Building a minibinder against YceD

The target is the large ribosomal RNA subunit accumulation protein YceD from Gammaproteobacteria, possibly only one domain of it. Every structure and binding outcome described here was computed; none was measured at the bench.

Target sequence: MVKELPQRFNPDLLARDGTQFDLVLPQSRLTRLSGILAEDRHEVRITARFSRRKDHIVISGQLTTVYALQCQRCLDPMQLNVDENFELVFVEDDQTALELPKELDPVVLDDYGQIHVVDLFEDELMLHVPDIPKHSDASECQVGPTEYGELPSDVEEGKPNPFNALKDFQLH

The binder is a 78-residue bundle of four helices.

Starting binder sequence: SFKKIFEALIDLAKGNPANYQFVKRQYYKFMRFLRDNGIDDEEDEDNEEAREFFLKLLRKARRLFSDEDFDAIEKKFQ

This is the structural model for those sequences.
Amino acid sequence: MVKELPQRFNPDLLARDGTQFDLVLPQSRLTRLSGILAEDRHEVRITARFSRRKDHIVISGQLTTVYALQCQRCLDPMQLNVDENFELVFVEDDQTALELPKELDPVVLDDYGQIHVVDLFEDELMLHVPDIPKHSDASECQVGPTEYGELPSDVEEGKPNPFNALKDFQLH
Amino acid sequence: SFKKIFEALIDLAKGNPANYQFVKRQYYKFMRFLRDNGIDDEEDEDNEEAREFFLKLLRKARRLFSDEDFDAIEKKFQ
């Protein structure tokens, strides 16, 4: 069942009520995600639950979708199935976020104790878009040996300052 | 230092609340990584582990900014 979400919500209230989401949204409603996909024609299913864990308000959930992407090896269309679990902890300020153990993934609430719901889910989705999409096996690429963007096996491409390395990237 | 580059990205993102929150989450990950590995970003600028993790986080954040905005930050840290 798809329901309208508020733009902002208070996680403490949702955890107190034991609120659960089971939503389907078109990818086109997620502007930042849509902008990095080759096509935004699929939907996202979001299931999530707010809860209190000791002194933390937590959202736990699962994101399911299909990304339409362009393979960077052959430049043909590809798809990536996404089925990922996530867990976030809501905190009140930057200092608390910086003090948490690395296993916890903090989100800082605004001055009113709220966050923007759709932005939260969109952030999680964007984290699962690969930096360099490629078919998992070169045999899945439909275009023959036209791999102009791949350098010979050399040793040092990842070491330069990322700002400078972007300028030096060759497309031959 | 990588910390200063992240702080510049956070400042750039302040005009867009969704981008601001995303970039700050990457910043928290980076700073906690430095803490847990005992790395002083300003003293050990050649630390390979810090660089590799910074680049991973930067690639995610890079998607949020135009080429023009990103070039301006790069120029500042030459």
């Amino acid at each position: 069942m798809v329901k309208e979400l508020p733009q902002r919500f208070n996680p403490d209230l949702l955890a107190r009520d034991g609120t659960q989401f089971d939503l389907v949204l078109p990818q086109s409603r997620l502007t930042r995600l849509s902008g990095i996909l080759a096509e935004d024609r699929h939907e996202v299913r979001i299931t999530a639950r707010f809860s209190r864990r000791k002194d933390h308000i937590v959202i736990s959930g699962q994101l399911t979708t299909v990304y339409a992407l362009q393979c960077q090896r052959c430049l043909d269309p590809m798809q990536l199935n996404v089925d990922e679990n996530f867990e976030l902890v809501f905190v009140e300020d930057d200092q608390t976020a910086l003090e948490l153990p690395k296993e916890l993934d903090p989100v800082v609430l605004d001055d009113y104790g709220q966050i923007h719901v759709v932005d939260l889910f969109e952030d999680e989705l964007m984290l699962h878009v690969p930096d360099i999409p490629k078919h998992s096996d070169a045999s899945e690429c439909q275009v023959g040996p036209t791999e102009y963007g791949e350098l010979p096996s050399d040793v040092e491409e990842g070491k330069p300052n990322p700002f400078n390395a972007l300028k030096d990237f060759q497309l031959h | 230092s990588f910390k200063k580059i992240f702080e510049a990205l956070i400042d750039l993102a302040k005009g867009n609340p969704a981008n601001y929150q995303f970039v700050k989450r990457q910043y928290y990950k980076f700073m906690r990584f430095l803490r847990d590995n005992g790395i002083d970003d300003e003293e050990d600028e050649d630390n390979e582990e810090a660089r590799e993790f910074f680049l991973k986080l930067l690639r995610k954040a890079r998607r949020l900014f135009s080429d023009e905005d990103f070039d301006a930050i790069e120029k500042k840290f030459q």

In the model, helix 2 of the binder does most of the work. Its Phe22 packs on target Asp123, Met126 and Leu127, its Tyr28 sits on target Asp94, Ala97, Leu98 and Val108, and its Lys24 and Arg25 pair with target acids. Farther along, the side chains of binder Arg32 and Arg35 hydrogen-bond to the backbone of the target's 98–104 stretch. Helix 3 adds Arg59, Lys60 and Arg63, which face the target loop around Val129 to Asp131. Helices 1 and 4 make lighter contacts, mostly with target Phe163.

The first mutant carried K29R + R63Q + L64M, and introduced into the starting design it was a predicted setback for binding, so the start was kept. Arg29 gained a salt bridge with target Asp105, and Met64 still packed on target Met126. Arg63, however, had bonded to the backbone of target Met126, Val129 and Pro130 and paired with Asp131, while Gln63 kept only its packing on Ile36. A likely reason for the loss is that neutral glutamine cannot form a salt bridge with Asp131.

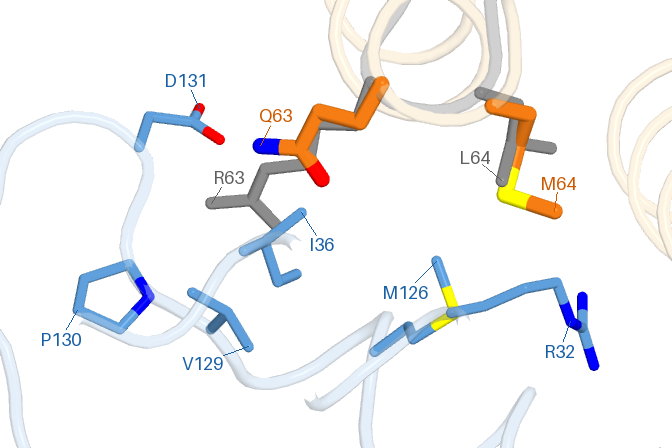
R63Q and L64M beside target Arg32, Ile36, Met126, Val129, Pro130 and Asp131, with the old side chains in gray, the new ones in orange and the target in blue. These views use one predicted model apiece and draw its polar contacts as dashes; the discussion ignores those that don't recur across predictions.

The second mutant was R35K + F54Y + K60R, again built on the starting design; the predicted interaction with the target suffered, and none of the swaps was kept. Lys35 lost the hydrogen bonds Arg35 had made to the backbone of target Leu98 and Leu100. Arg60 kept the positive charge of Lys60 but, in the model, lost the salt bridge with target Asp131 and the bond to the backbone of Val129. Residue 54 hardly met the target either way. Several binder contacts with target Phe163 also vanished, so the setback cannot be pinned on one swap.

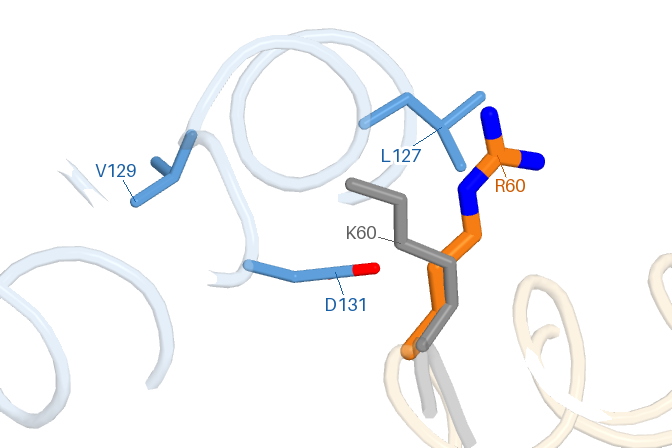
K60R beside target Leu127, Val129 and Asp131.

Next came F53L + L55R + E74L, which gave a binder predicted to grip the target just as firmly as the best design so far, still the start, which was retained. Residue 53 had no steady contact before or after. Leu55 gave up its packing on target Pro162, and residue 74 moved from target Phe163 to Gln170. The contacts at this edge of the interface seem, from this result, to count for little.

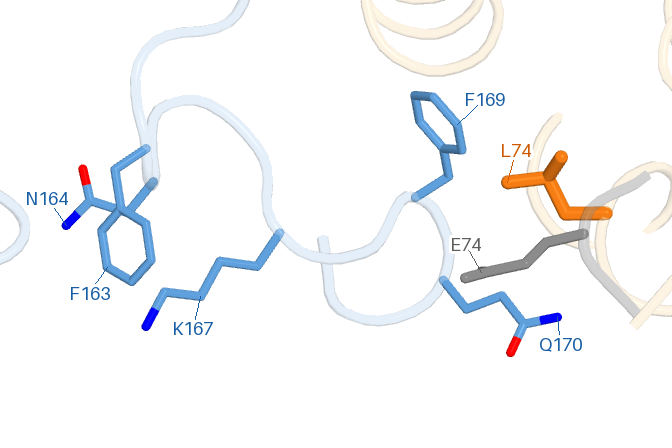
E74L beside target Phe163, Asn164, Lys167, Phe169 and Gln170.

The mutant with Q21T + Y28F + L55Q followed; relative to the starting design, its predicted binding improved, and all three swaps were carried forward. Phe28 kept the packing of Tyr28 on target Asp94, Ala97, Leu98 and Val108 but gave up a hydrogen bond to Asp94. Gln55 lost the contact with Pro162, and Thr21 stayed at the margin. Elsewhere, binder Arg25 reached target Leu88 and Lys60 reached Leu127. The direct contacts do not explain the gain, and the three swaps cannot be separated.

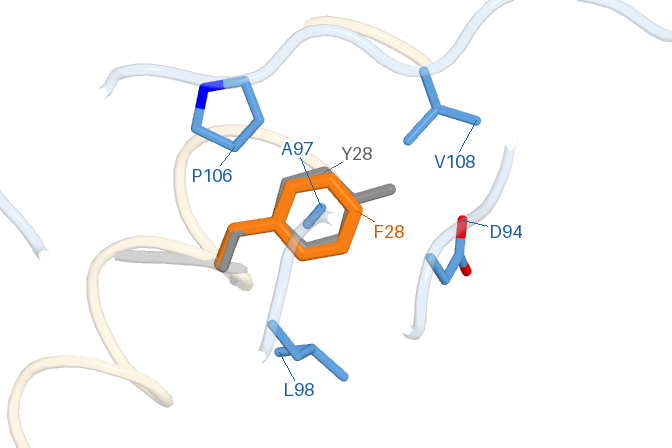
Y28F beside target Asp94, Ala97, Leu98, Pro106 and Val108.

On that new background, K24Y + R59K + K60N is predicted to have weakened the association with the target by a large margin, and the mutant was dropped. Tyr24 replaced a salt bridge with target Asp94 by a hydrogen bond. Lys59 lost Arg59's salt bridge with target Asp131, and Asn60 lost another to the same residue, along with bonds to the backbone of Leu127 and Val129. Losing so much charge pairing around Asp131 probably hurt, though the share of each swap is unknown.

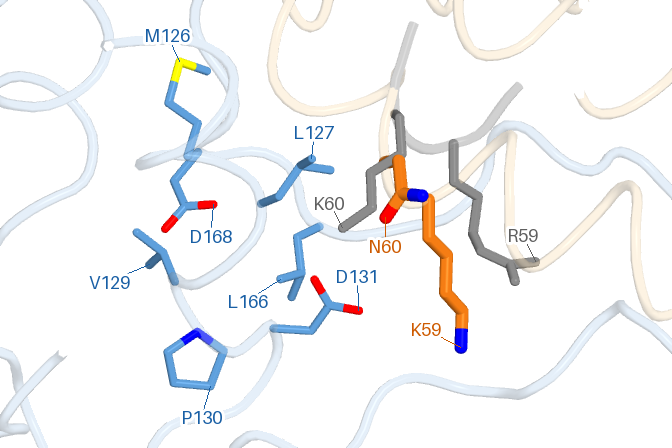
R59K and K60N beside target Met126, Leu127, Val129, Pro130, Asp131, Leu166 and Asp168.

Introduced into the same best design so far, F28T + K60M + E74Q was also a predicted setback, and a large one; nothing was kept. Thr28 made only fleeting contact where Phe28 had packed on target Asp94, Ala97, Leu98 and Val108. Met60 held on to Leu127 but lost the salt bridge with Asp131, while Gln74 gained a hydrogen bond to Asp168. The binder also shifted on the target. Threonine is probably too small to fill the space left by the phenylalanine ring.

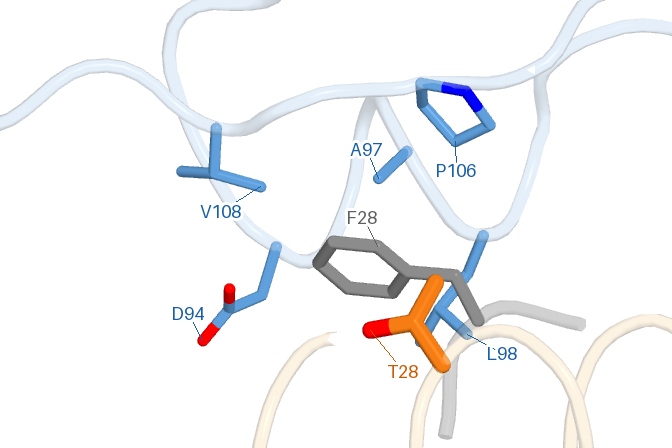
F28T beside target Asp94, Ala97, Leu98, Pro106 and Val108.

With F54Q + L64V + K75E, the predicted interaction with the target benefited, and this mutant became the best design so far. Residues 54 and 75 had no steady contact with the target before or after. Val64 packed on target Met126 just as Leu64 had, and binder Arg62 lost its contact with Leu166. Nothing in these contacts accounts for the improvement.

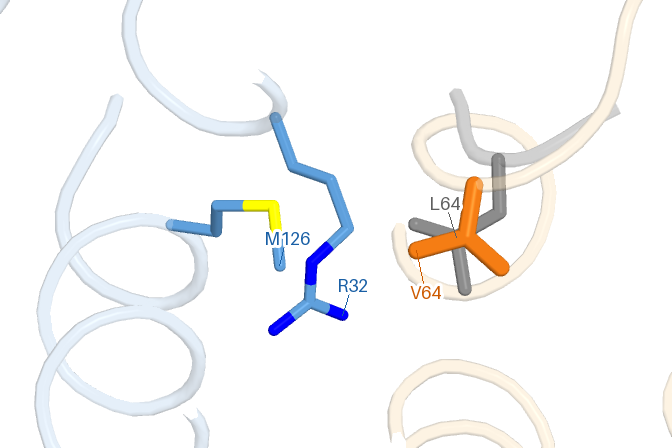
L64V beside target Arg32 and Met126.

The mutant A18Q + F28Y + R35V was predicted to grip the target far less firmly than the best design so far, which stayed in place. Tyr28 recovered the hydrogen bond to target Asp94 and kept its packing, and Gln18 added target Arg32 to its contact with Asp119. Val35 was the clear loss, with no steady contact where Arg35 had bonded to the backbone of Leu98, Glu99 and Leu100. Valine's side chain cannot hydrogen-bond, which probably contributed.

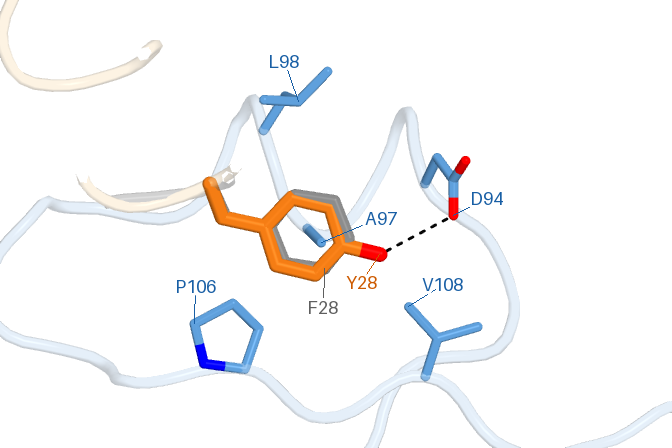
F28Y beside target Asp94, Ala97, Leu98, Pro106 and Val108.

For K24R + R32L + R63N, predicted binding deteriorated relative to the best design so far, and the swaps were set aside. Arg24 kept the salt bridge with target Asp94 and added packing on Val108. Leu32 still packed on target Leu98 but lost Pro106 and the hydrogen bonds to the backbone of Pro101 and Leu104. Asn63 kept only Ile36. The likeliest reason is that neither new side chain could replace the polar contacts of the arginine it displaced.

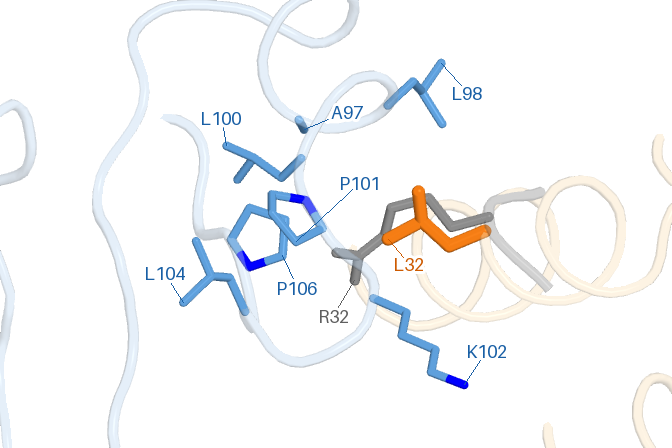
R32L beside target Ala97, Leu98, Leu100, Pro101, Lys102, Leu104 and Pro106.

Relative to the best design so far, R25H + R32Y + K60H is predicted to have greatly weakened the association with the target, so it was not adopted. His25 swapped salt bridges with target Asp105 and Glu124 for a hydrogen bond to Asp105. Tyr32 packed on more residues than Arg32 had, but bonded only to the backbone of Ala97. His60 kept Leu127 and lost the salt bridge with Asp131. Histidine is mostly uncharged at neutral pH, which may explain part of the loss.

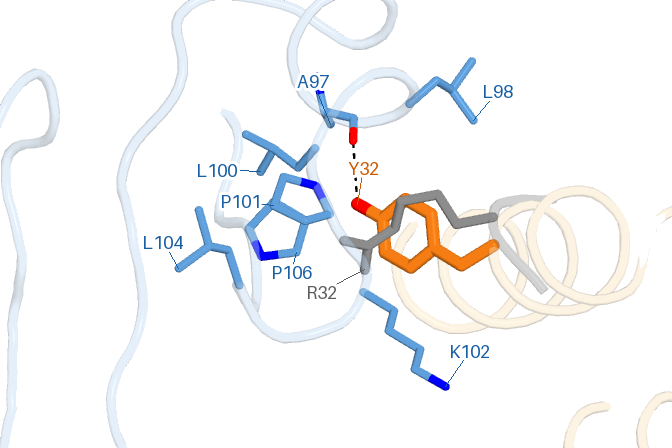
R32Y beside target Ala97, Leu98, Leu100, Pro101, Lys102, Leu104 and Pro106.

The mutant R25S + R35K + D36N was another predicted setback for binding, and the best design so far was unchanged. Ser25 touched nothing steadily, so both salt bridges of Arg25 were gone. Lys35 again lost the backbone bonds made by Arg35, while Asn36 gained packing on target Lys102. Serine is short and uncharged, a poor stand-in for arginine beside two acids, although R35K may share the blame.

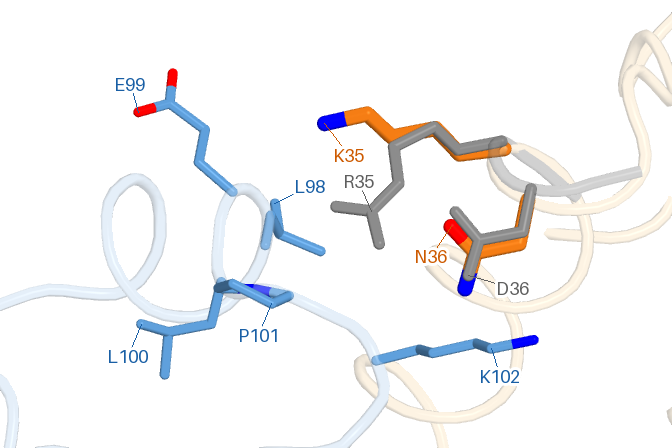
R35K and D36N beside target Leu98, Glu99, Leu100, Pro101 and Lys102.

With A18G + R25L + V64L, the predicted interaction with the target suffered badly, and the mutant was discarded. Gly18 lost its packing on target Asp119, though its own backbone now hydrogen-bonded to target Arg32. Leu25 kept only a glancing contact with Pro106, and Leu64 packed on Met126 as Val64 had. Leucine cannot pair with Asp105 or Glu124, a probable part of the cost.

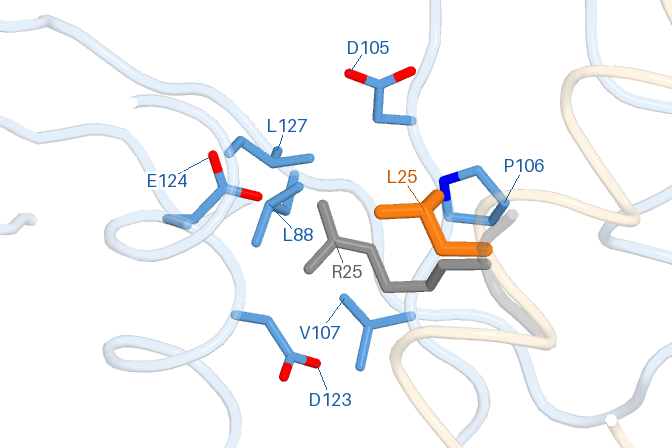
R25L beside target Leu88, Asp105, Pro106, Val107, Asp123, Glu124 and Leu127.

The mutant F28I + K60R + R63D was predicted to grip the target less firmly than the best design so far, which was kept. Ile28 held target Asp94, Ala97 and Leu98 but lost Val108. Arg60 again failed to keep the salt bridge with Asp131, and Asp63 kept only Ile36. An aspartate placed near target Asp131 probably invites repulsion, though the three swaps were not tested apart.

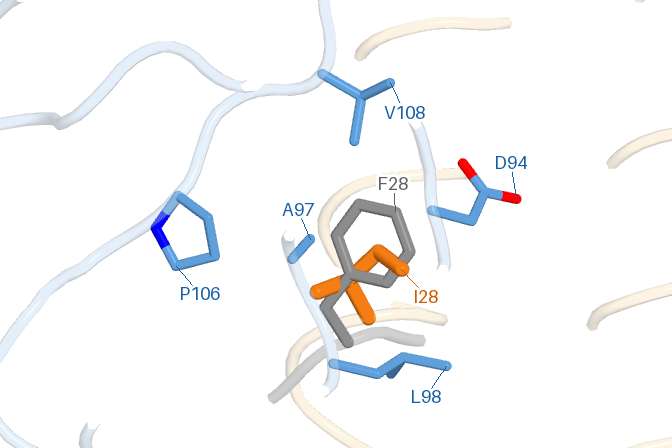
F28I beside target Asp94, Ala97, Leu98, Pro106 and Val108.

For F22T + Y27F + R35Y, predicted binding deteriorated sharply, and the swaps were abandoned. The model could not place this mutant reliably on the target, so its new contacts cannot be read. Before the change, Phe22 packed on target Asp123, Met126 and Leu127, Tyr27 on Leu98, and Arg35 bonded to the backbone of Leu98, Glu99 and Leu100. Losing the large aromatic side chain at 22 may well have mattered.

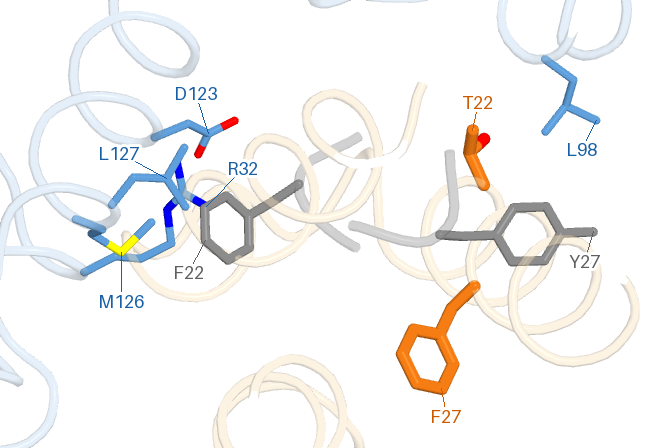
F22T and Y27F, laid onto the earlier design's pose, beside target Arg32, Leu98, Asp123, Met126 and Leu127.

Relative to the best design so far, F22Y + Q26L + R63W is predicted to have strengthened the association with the target, and all three swaps were kept. Tyr22 packed on the same three target residues as Phe22, and Leu26 stayed at the margin. Trp63 gave up Arg63's hydrogen bonds and salt bridge but packed on target Ile36, Met126, Val129, Pro130 and Asp131. Its broad aromatic surface plausibly makes up for the lost polar contacts.

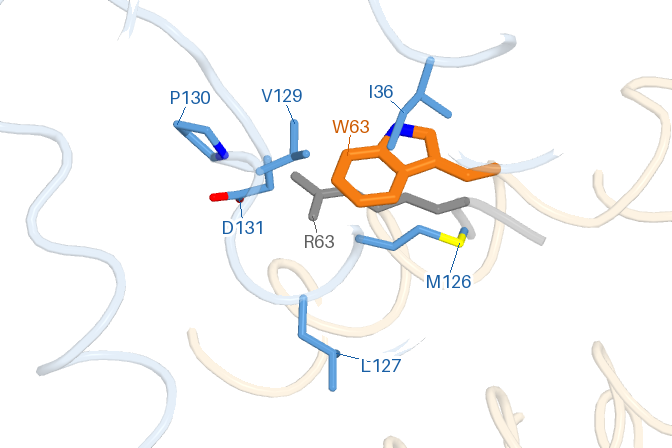
R63W beside target Ile36, Met126, Leu127, Val129, Pro130 and Asp131.

This last mutant is the overall best, predicted to bind far better than the start. It carries Q21T, F22Y, Q26L, Y28F, F54Q, L55Q, R63W, L64V and K75E.

Final binder sequence: SFKKIFEALIDLAKGNPANYTYVKRLYFKFMRFLRDNGIDDEEDEDNEEAREFQQKLLRKARWVFSDEDFDAIEEKFQ

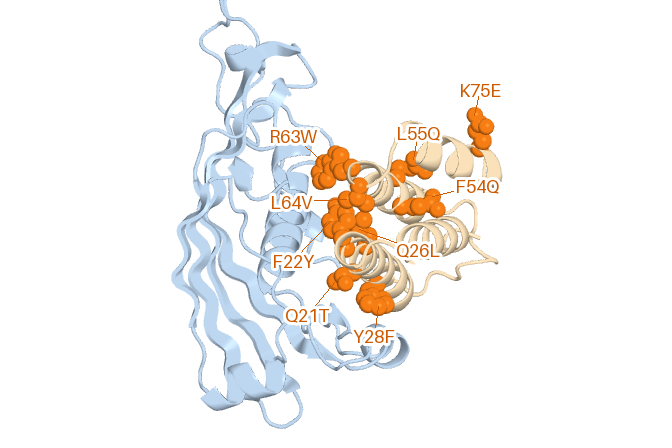
The whole final complex, with the target in pale blue, the binder in pale orange and the side chains that differ from the start as orange spheres.

What does this target want from a binder? The predictions favor a large aromatic at binder position 22, against target Asp123, Met126 and Leu127, and another at 28, against Ala97, Leu98 and Val108. Phenylalanine is the residue retained at 28; threonine and isoleucine both came with losses, and the case against tyrosine is less certain. Arginine is favored at 25, near target Asp105 and Glu124, and at 32 and 35, where it bonds to the backbone of the 97–104 stretch. Every replacement tried at these three positions accompanied a loss. Positive charge also suits 24, 59 and 60, facing Asp94 and Asp131, with lysine the better-supported choice at 60. At 63, tryptophan was favored, while glutamine, asparagine and aspartate all went with weaker predicted binding. The things to avoid are small or uncharged side chains opposite the target's acids, and anything at 35 that gives up arginine's backbone bonds. Because swaps were always tested in threes, these are leanings for each position, not isolated effects.